The target was phosphoribosylglycinamide formyltransferase from Megamonas, possibly a single domain of it: MESVKDIKKVIIDICYQEGITRRDLIAVYNKKYNKNLLEQTFTKTLSNNNIKFNMLVDLLDSIGYTIDIRKKL

The starting binder was an antibody Fv, numbered here sequentially along each chain: VH: QVQLQESGPGLVKPSETLSLTCSISGVSISNRQWSWIRQSPGKGLEWIGYIYGDIVPNYNPSLKSRLTISVDTSKNQFSLKITSVTAADTAVYYCASRRNSGYALYGYWGQGTPVTVSS VL: EIVLTQSPATLSVSPGGRASLSCRASQSVDNYVSWYQQKPGQAPRLVIYGTSNRATDISPRFSGSRSGTDFNLTISRMQSGDFAVYFCQQYYGGSWTFGQGTKLEIK

In silico complex, binder last:
């Protein structure tokens, strides 16, 4: 799995790995970053593939993930 | 090594509150899902609930009105309370968590602690 | 609630034989099914996760598979340590359930 263009799948797989729901992820993100993201808004954002990179970074950070950018060989 | 150990009273009277603690060593309680699971002869294995770090818990709907799962980060412990217990709450209680890497499932379990609800 | 129904309730197998255990989900759970082994007086032990992935230190004699909502655990060349109770578990969504167990006993 090298494509990250399917961000919805990436988020689902990470929640699966952590044993949490997307609702849990939103709750952790909202608490850490003092936000009020609604589940229905988040679901629409994912389905439209419209997630901003800064938001993705903050979502993943809230559960202890980082994004590494590397040059291809 | 990650170790989980349950503690609490083995006997609880009907209508009272069951209270258990899980002590965690070898890993921080932060950024990890922590669960309570019980096992009885009549119902087999039953998921009670989880908490992720010290955030909002998720409870089994059939038990939700009687449950509290909470975290004490300073002691690296999480706890279970079940109010208004009956004989149906008699079981072996386990705390469990996923392994440190690569697996999203209950690879770490405590030994289990038996709890009997009896007058 | 997603109900997991295991069959058979008890399965008798000779040492060296092959066991096939079934777990049926009442609705789609994607691939989010695990299998646990439990011996008397012990906590459950993870055997298979994500339908077909063996947990650490689990023999390749254990395999898992799926057809729709039907999940199977297969144990080949049964050894004395494999006779135990086996539970499936779904972890789809936020409310997780276990099957009622299959007891695998020596014939």
């Amino acid at each position: 799995m090298e494509s990250v263009k399917d961000i919805k799948k990436v988020i689902i797989d990470i929640c699966y790995q952590e044993g949490i729901t997307r609702r849990d992820l939103i709750a952790v993100y909202n608490k850490k970053y003092n936000k009020n993201l609604l589940e229905q808004t988040f679901t629409k954002t994912l389905s439209n593939n419209n997630i901003k990179f800064n938001m993705l970074v903050d979502l993943l950070d809230s559960i202890g993930y980082t994004i590494d950018i590397r040059k291809k060989l | 090594q990650v170790q989980l150990q349950e503690s609490g009273p083995g006997l609880v009277k009907p209508s009272e509150t069951l209270s258990l603690t899980c002590s965690i060593s070898g890993v921080s309680i932060s950024n990890r899902q922590w669960s309570w699971i019980r096992q009885s002869p009549g119902k087999g294995l039953e998921w009670i609930g989880y908490i992720y770090g010290d955030i909002v818990p998720n409870y089994n709907p059939s038990l939700k009105s009687r449950l509290t799962i909470s975290v004490d980060t300073s002691k690296n412990q999480f706890s279970l309370k079940i109010t208004s217990v009956t004989a149906a709450d008699t079981a072996v209680y386990y705390c469990a968590s996923r392994r440190n890497s690569g697996y999203a499932l209950y690879g770490y379990w405590g030994q289990g602690t038996p709890v009997t609800v009896s007058s | 609630e997603i109900v997991l129904t295991q069959s058979p309730a008890t399965l008798s197998v000779s040492p060296g034989g092959r066991a096939s255990l079934s777990c049926r989900a009442s609705q789609s759970v994607d691939n989010y099914v695990s299998w646990y082994q439990q011996k008397p007086g012990q906590a459950p032990r993870l055997v298979i996760y994500g339908t077909s992935n063996r947990a650490t230190d689990i023999s390749p004699r254990f395999s898992g598979s799926r057809s729709g909502t039907d999940f199977n655990l297969t144990i080949s060349r049964m050894q004395s340590g494999d006779f135990a109770v086996y539970f499936c578990q779904q972890y789809y969504g936020g409310s997780w359930t276990f099957g009622q167990g299959t007891k695998l006993e020596i014939k």

The site comprised helical target residues from Ile12 to Glu18 and from Asp24 to Lys32, the loop of Gly19, Ile20 and Thr21 between them, and Ser62 to Gly64. At the outset, the antibody's heavy chain met target Glu18, Asp24 and a hydrophobic patch of Ile20, Val28 and Ile63. The light chain lay against target Tyr16, and both chains reached Gly19. All structures and binding effects described here were predicted by computation, and none was measured.

The first variant changed heavy-chain tyrosine 52 to methionine and alanine 104 to histidine, and it ranked far lower than the starting design. Tyr52, in CDR-H2, had covered target Ile20, Val28 and Ile63, while Ala104 grazed Tyr16, Gln17 and Gly19. No reliable complex emerged. Flexible methionine may have covered the patch poorly, or histidine may have crowded its neighbours.

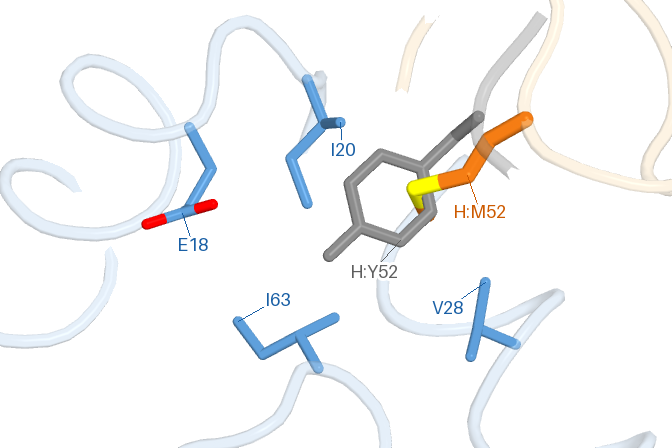
Heavy-chain tyrosine 52 to methionine near target Ile20, Val28 and Ile63, with the old side chain gray, the new one orange and target residues blue. Here and below, any dashes link polar atoms that lie close in one sampled model; a bond that most other predictions lack is treated as absent in the text.

Predicted affinity fell sharply with heavy-chain asparagine 31 to proline, tyrosine 50 to asparagine and asparagine 58 to phenylalanine. Tyr50 and Asn58 had both hydrogen-bonded to target Asp24, whereas Asn31 made only glancing contacts. The variant could not be placed with confidence, perhaps because asparagine is too short to replace tyrosine and phenylalanine has no side-chain donor for the carboxylate.

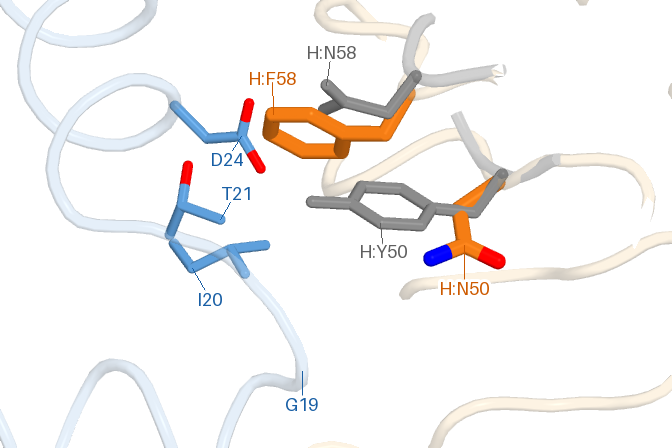
Heavy-chain tyrosine 50 to asparagine and asparagine 58 to phenylalanine near target Asp24, with the variant laid onto the earlier design's pose.

Heavy-chain asparagine 31 to phenylalanine and asparagine 58 to serine, with light-chain glycine 94 to leucine, ranked lower. Two bulky groups replaced residues that had only skirted the target, near Ile63 and Thr21 respectively, and the Asp24 partner at position 58 was shortened. Crowding was plausible, but the binding mode was uncertain.

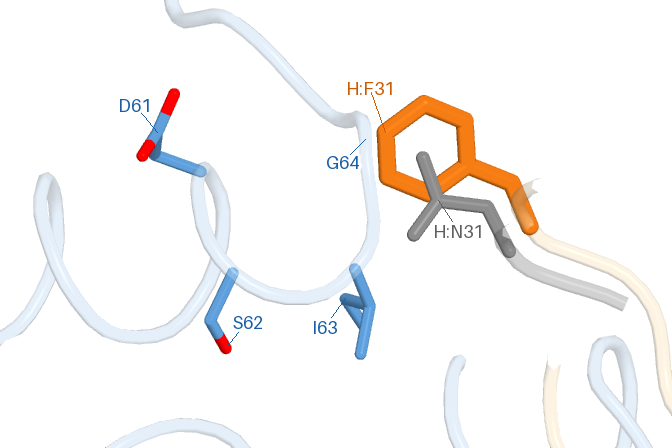
Heavy-chain asparagine 31 to phenylalanine beside target Ser62, Ile63 and Gly64.

Changing heavy-chain tyrosine 52 to phenylalanine, asparagine 58 to leucine and light-chain tyrosine 49 to glutamate was predicted to be very harmful. Position 52 kept its ring but lost its hydroxyl, and leucine could not reproduce the hydrogen bond to target Asp24. Framework Tyr49 had made no lasting contact. Without a dependable structure, the loss could not be localized.

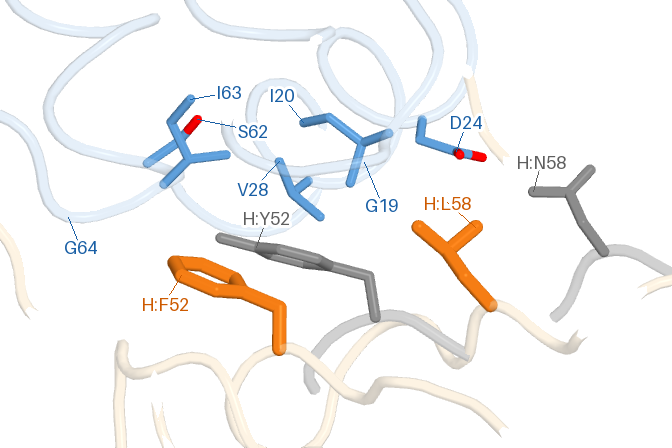
Heavy-chain tyrosine 52 to phenylalanine and asparagine 58 to leucine near target Ile20, Asp24, Val28 and Ile63.

The next variant combined heavy-chain aspartate 54 to glutamine, heavy-chain arginine 98 to lysine and light-chain tyrosine 32 to leucine, and predicted affinity fell. Arg98 had formed a salt bridge with target Glu18, Tyr32 had rested on Tyr16, and Asp54 had brushed Lys31. No clear arrangement resulted. Lysine keeps the charge but lacks arginine's broad, planar hydrogen-bonding group, and leucine lacks a ring, so either could have contributed.

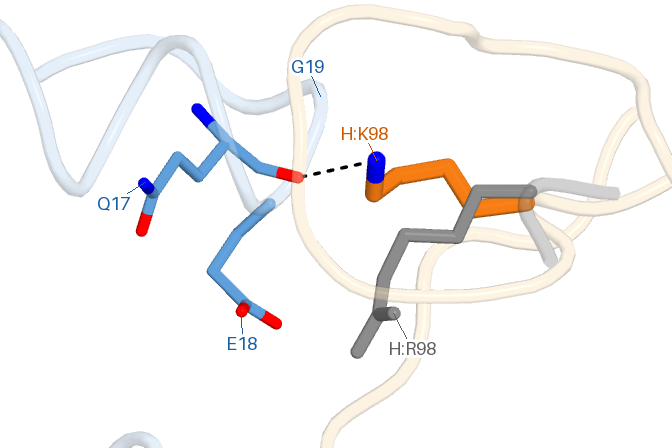
Heavy-chain arginine 98 to lysine beside target Gln17, Glu18 and Gly19.

Heavy-chain serine 101 to threonine, with light-chain tyrosine 92 to histidine and glycine 93 to aspartate, ranked higher. None of the original residues had held a steady contact. In CDR-L3, the backbone of Asp93 now hydrogen-bonded to target Tyr16 and His92 touched it lightly, while Thr101 stayed clear. The loop may have settled closer to Tyr16. All three substitutions were carried forward as the running best.

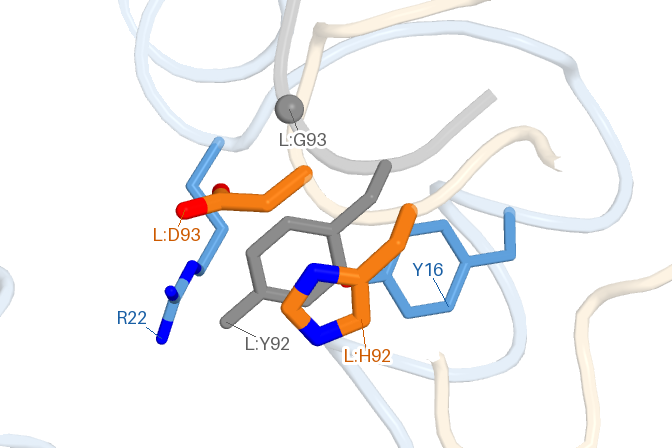
Light-chain glycine 93 to aspartate and tyrosine 92 to histidine near target Tyr16 and Arg22.

With heavy-chain proline 57 to threonine and light-chain tryptophan 96 to tyrosine, predicted affinity rose substantially. Trp96 had simply packed against target Gly19, whereas Tyr96 hydrogen-bonded to its backbone. Glycine leaves the main chain accessible, which could suit a hydroxyl at the tip of a ring. Position 57 contacted the target in neither form, although replacing proline might have relaxed CDR-H2. Heavy-chain Asn31 gained a hydrogen bond to target Lys32 and packing on Ile63, and Ile55 reached Lys32, while Tyr50 left Ile20. Both substitutions joined the running best.

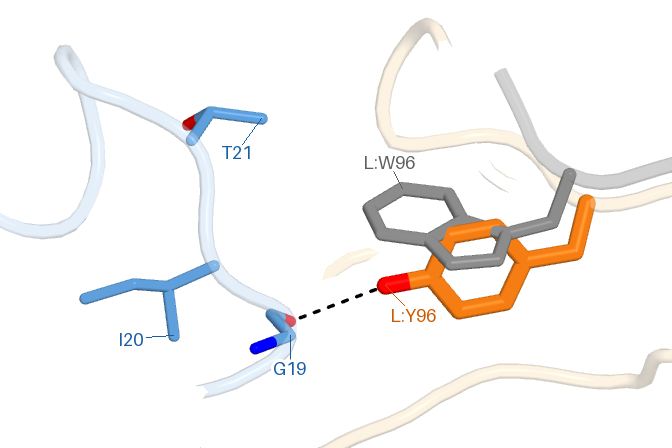
Light-chain tryptophan 96 to tyrosine beside target Gly19, Ile20 and Thr21.

Heavy-chain glutamine 33 to arginine and tyrosine 52 to threonine, with light-chain tyrosine 96 to lysine, ranked far below the new running best. Gln33 and Tyr96 had both bonded to the target's Gly19 backbone, and Tyr52 by now also bonded to that of Ile63. No credible complex formed, possibly because two long cations fitted poorly around Gly19 and threonine could not span the hydrophobic patch.

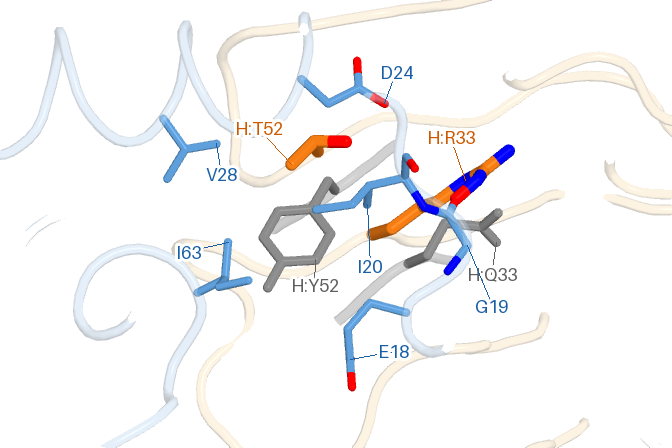
Heavy-chain tyrosine 52 to threonine and glutamine 33 to arginine near target Gly19, Ile20, Val28 and Ile63.

Predicted affinity dropped steeply for heavy-chain arginine 32 to tyrosine with light-chain histidine 92 to tyrosine and tyrosine 96 to tryptophan. Trp96 again packed on target Gly19 without the hydrogen bond, Tyr92 lost the touch on Tyr16, and heavy-chain Asn31 slipped off Ile63. Position 32 made no steady contact either way. The result was consistent with a preference for tyrosine at 96, without isolating it.

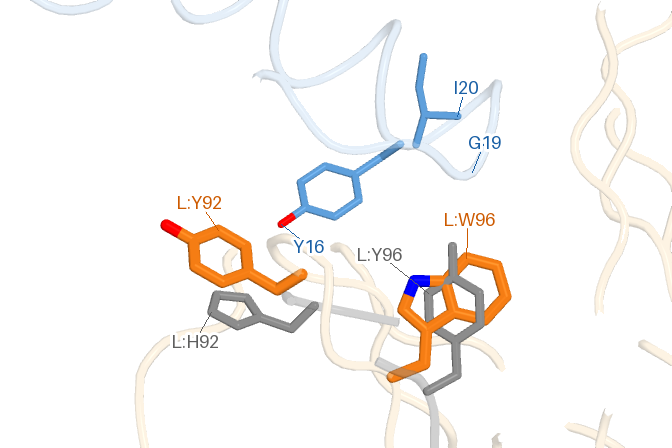
Light-chain tyrosine 96 to tryptophan and histidine 92 to tyrosine near target Tyr16, Gly19 and Ile20.

A variant carrying heavy-chain isoleucine 55 to tyrosine, heavy-chain glycine 102 to serine and light-chain tyrosine 96 to valine ranked much lower. Ile55 had nestled against target Val28, Lys31 and Lys32, but tyrosine kept only Lys31. Val96 no longer reached Gly19, Ser102 lost a faint contact with Gln17, and heavy-chain Asn31 lost both its partners. A new hydrogen bond from light-chain Tyr32 to target Asp13 apparently could not compensate.

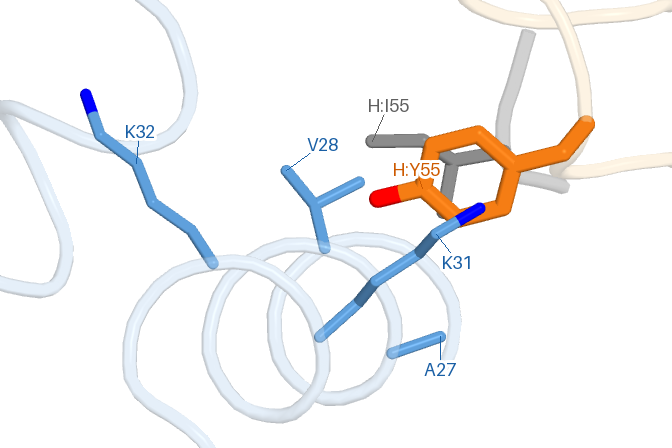
Heavy-chain isoleucine 55 to tyrosine beside target Val28, Lys31 and Lys32.

Heavy-chain alanine 104 to threonine and leucine 105 to proline were together predicted to be harmful. Leu105 had packed on target Gly19 and Ala104 had skimmed Tyr16 and Gln17; neither replacement held a contact. The Arg98 salt bridge to target Glu18 also disappeared, suggesting a reshaped CDR-H3. Heavy-chain Tyr103 gained packing on Tyr16, and Asn58 recovered a bond to Asp24 that the running best lacked.

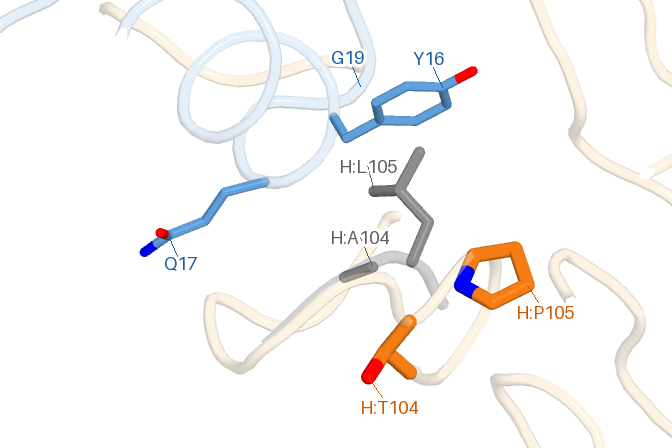
Heavy-chain leucine 105 to proline and alanine 104 to threonine near target Tyr16, Gln17 and Gly19.

Heavy-chain glutamine 33 to tyrosine, paired with leucine 105 to serine, lowered predicted affinity greatly. Both original residues had engaged target Gly19, one by a hydrogen bond and the other by packing. The variant's position was unresolved. A rigid ring may have been too large at 33, and serine too small and polar at 105.

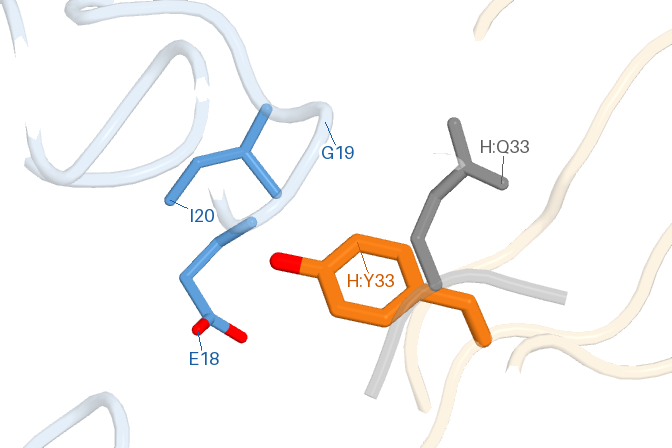
Heavy-chain glutamine 33 to tyrosine beside target Glu18, Gly19 and Ile20.

Light-chain tyrosine 32 to glutamine and glycine 94 to proline ranked far lower. Gln32 still packed on target Tyr16, Pro94 turned a slight contact with Thr21 into packing, and heavy-chain Asn58 bonded to Asp24. These contacts did not explain the fall. Loss of aromatic packing or strain from proline in CDR-L3 were possible causes.

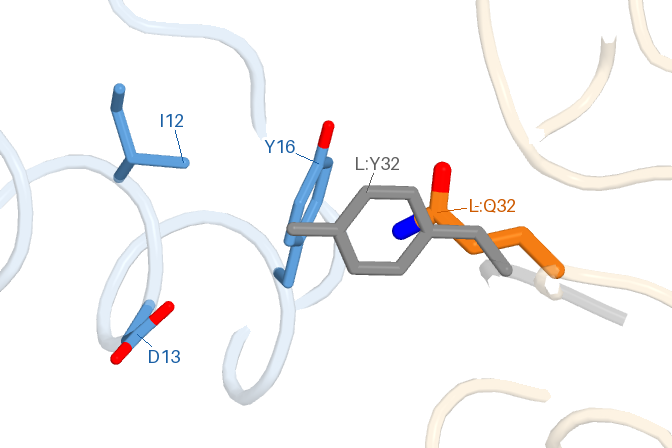
Light-chain tyrosine 32 to glutamine beside target Ile12, Asp13 and Tyr16.

A large fall in predicted affinity followed heavy-chain isoleucine 55 to arginine, glycine 102 to glutamate and tyrosine 103 to asparagine. Like tyrosine before it, Arg55 retained only target Lys31, and it also put a positive charge near two lysines. Asn103 packed more closely on Gln17 than tyrosine had, but Glu102 lost touch with it, and Asn31 lost its bond to Lys32. Compact isoleucine seemed the better match for this helix face.

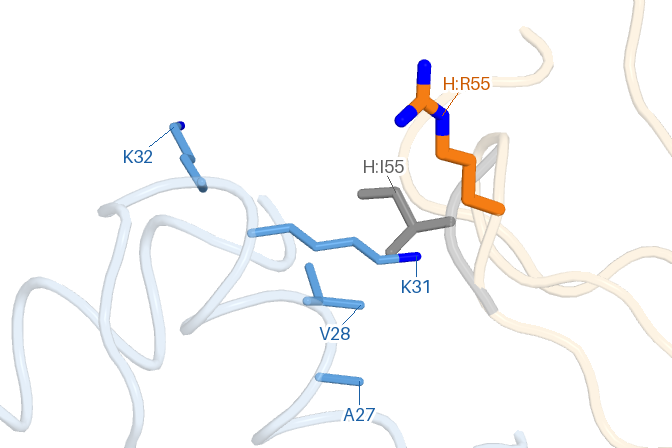
Heavy-chain isoleucine 55 to arginine beside target Val28, Lys31 and Lys32.

Heavy-chain glutamine 33 to serine, with light-chain histidine 92 to tyrosine and tyrosine 96 to leucine, was predicted to be strongly harmful. Ser33 preserved the hydrogen bond to target Gly19 and packed against it, and Tyr92 still grazed Tyr16. Leu96, however, made no steady contact. Heavy-chain Arg98 traded its Glu18 salt bridge for packing on Gly19, and Asn31 left Ile63, although Asn58 bonded to Asp24. Keeping one bond to Gly19 appeared insufficient in this setting.

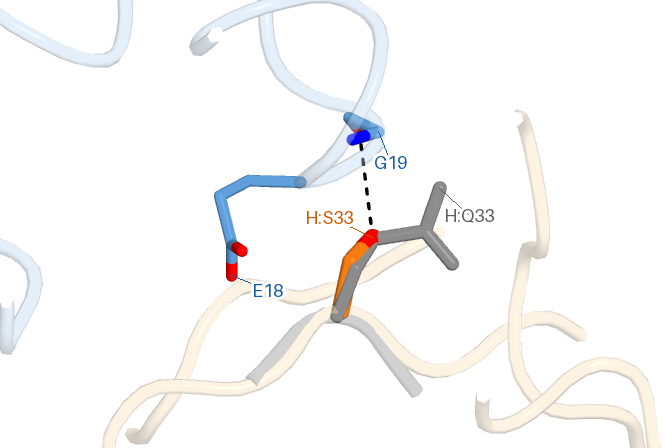
Heavy-chain glutamine 33 to serine beside target Glu18 and Gly19.

The ranking was also far lower for heavy-chain tyrosine 52 to histidine and valine 56 to threonine with light-chain tyrosine 96 to asparagine. Val56 had packed on target Asp24, and the tyrosines had bonded to the Ile63 and Gly19 backbones. No trustworthy pose was found. Histidine and asparagine can form hydrogen bonds, but probably lacked tyrosine's reach.

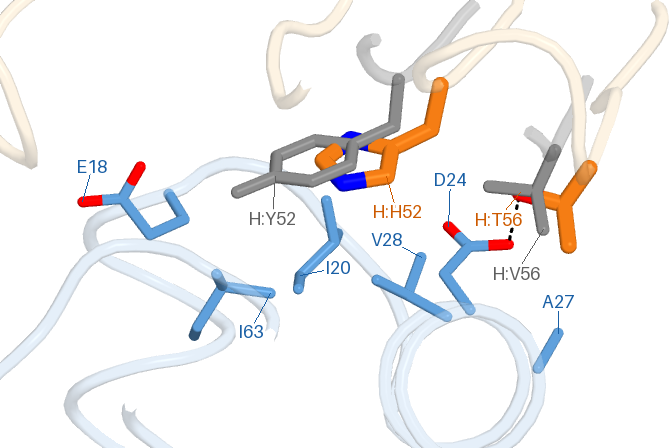
Heavy-chain tyrosine 52 to histidine and valine 56 to threonine near target Ile20, Asp24, Val28 and Ile63.

Heavy-chain tyrosine 50 to proline and light-chain tyrosine 32 to leucine sent predicted affinity far down. The substitutions removed the hydroxyl bonded to target Asp24 and a ring lying against Tyr16. The complex was poorly defined, and proline may also have distorted the strand leading into CDR-H2.

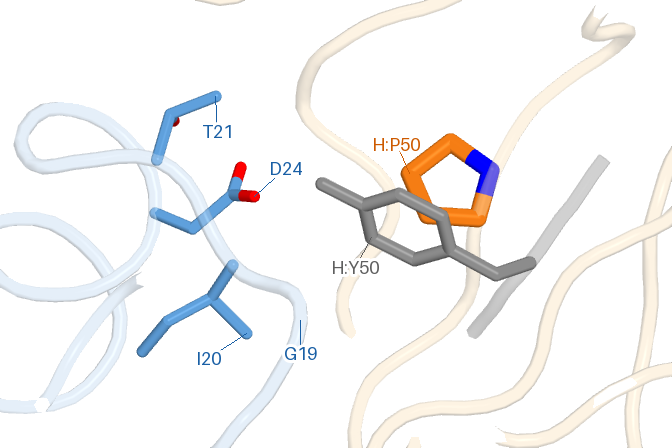
Heavy-chain tyrosine 50 to proline near target Ile20, Thr21 and Asp24.

Heavy-chain valine 56 to lysine, with light-chain tyrosine 32 to aspartate and aspartate 93 to glycine, ranked much lower. Val56 had leaned on target Asp24 and Tyr32 on Tyr16, while Asp93 by then only brushed Thr21. No convincing binding mode remained. Any attraction between lysine and Asp24 may have been outweighed by lost packing or by placing aspartate near target Asp13.

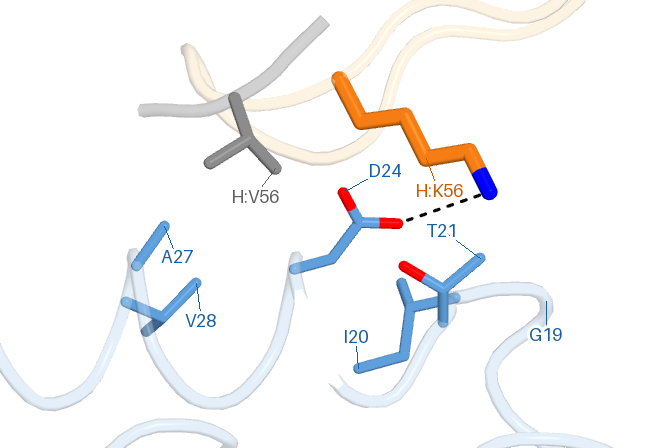
Heavy-chain valine 56 to lysine near target Asp24, Ala27 and Val28.

The best design overall was the seventh variant, which ranked far higher than the start and had a confidently predicted interface. It carried heavy-chain Thr57 and Thr101 and light-chain His92, Asp93 and Tyr96.

Its sequence was: VH: QVQLQESGPGLVKPSETLSLTCSISGVSISNRQWSWIRQSPGKGLEWIGYIYGDIVTNYNPSLKSRLTISVDTSKNQFSLKITSVTAADTAVYYCASRRNTGYALYGYWGQGTPVTVSS VL: EIVLTQSPATLSVSPGGRASLSCRASQSVDNYVSWYQQKPGQAPRLVIYGTSNRATDISPRFSGSRSGTDFNLTISRMQSGDFAVYFCQQYHDGSYTFGQGTKLEIK

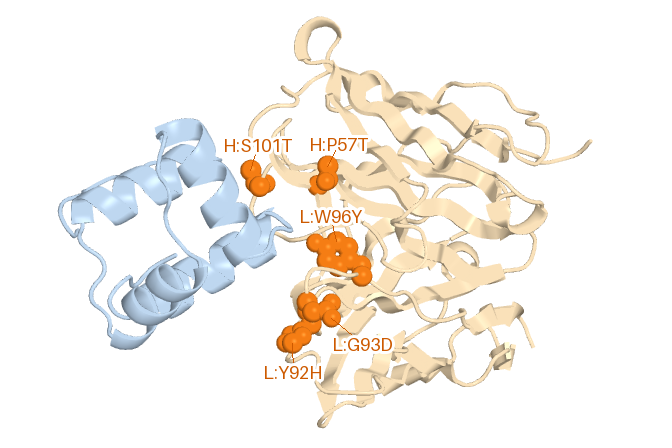
The final complex, with the target pale blue, the binder pale orange and side chains differing from the start as orange spheres.

The predictions favored a binder that surrounded target Gly19, with hydrogen bonds to its backbone from light-chain Tyr96 and heavy-chain Gln33 and packing from heavy-chain Leu105. On the heavy chain, they favored tyrosine at 52 to cover target Ile20, Val28 and Ile63, compact isoleucine at 55 against Val28 and the two lysines, and asparagine at 31 for Lys32 and Ile63. Target Glu18 was matched by Arg98, and Asp24 by the Tyr50 hydroxyl with Val56 alongside. On the light chain, the rings of Tyr32 and Tyr91 packed against target Tyr16.

The predictions disfavored variants that replaced interface tyrosines, put larger residues at heavy-chain 55 or introduced proline at contact positions. Added contacts at the edges, including the heavy-chain Asn58 bond to target Asp24, did not rescue them. Because every variant combined substitutions, these preferences remained inferences about individual positions.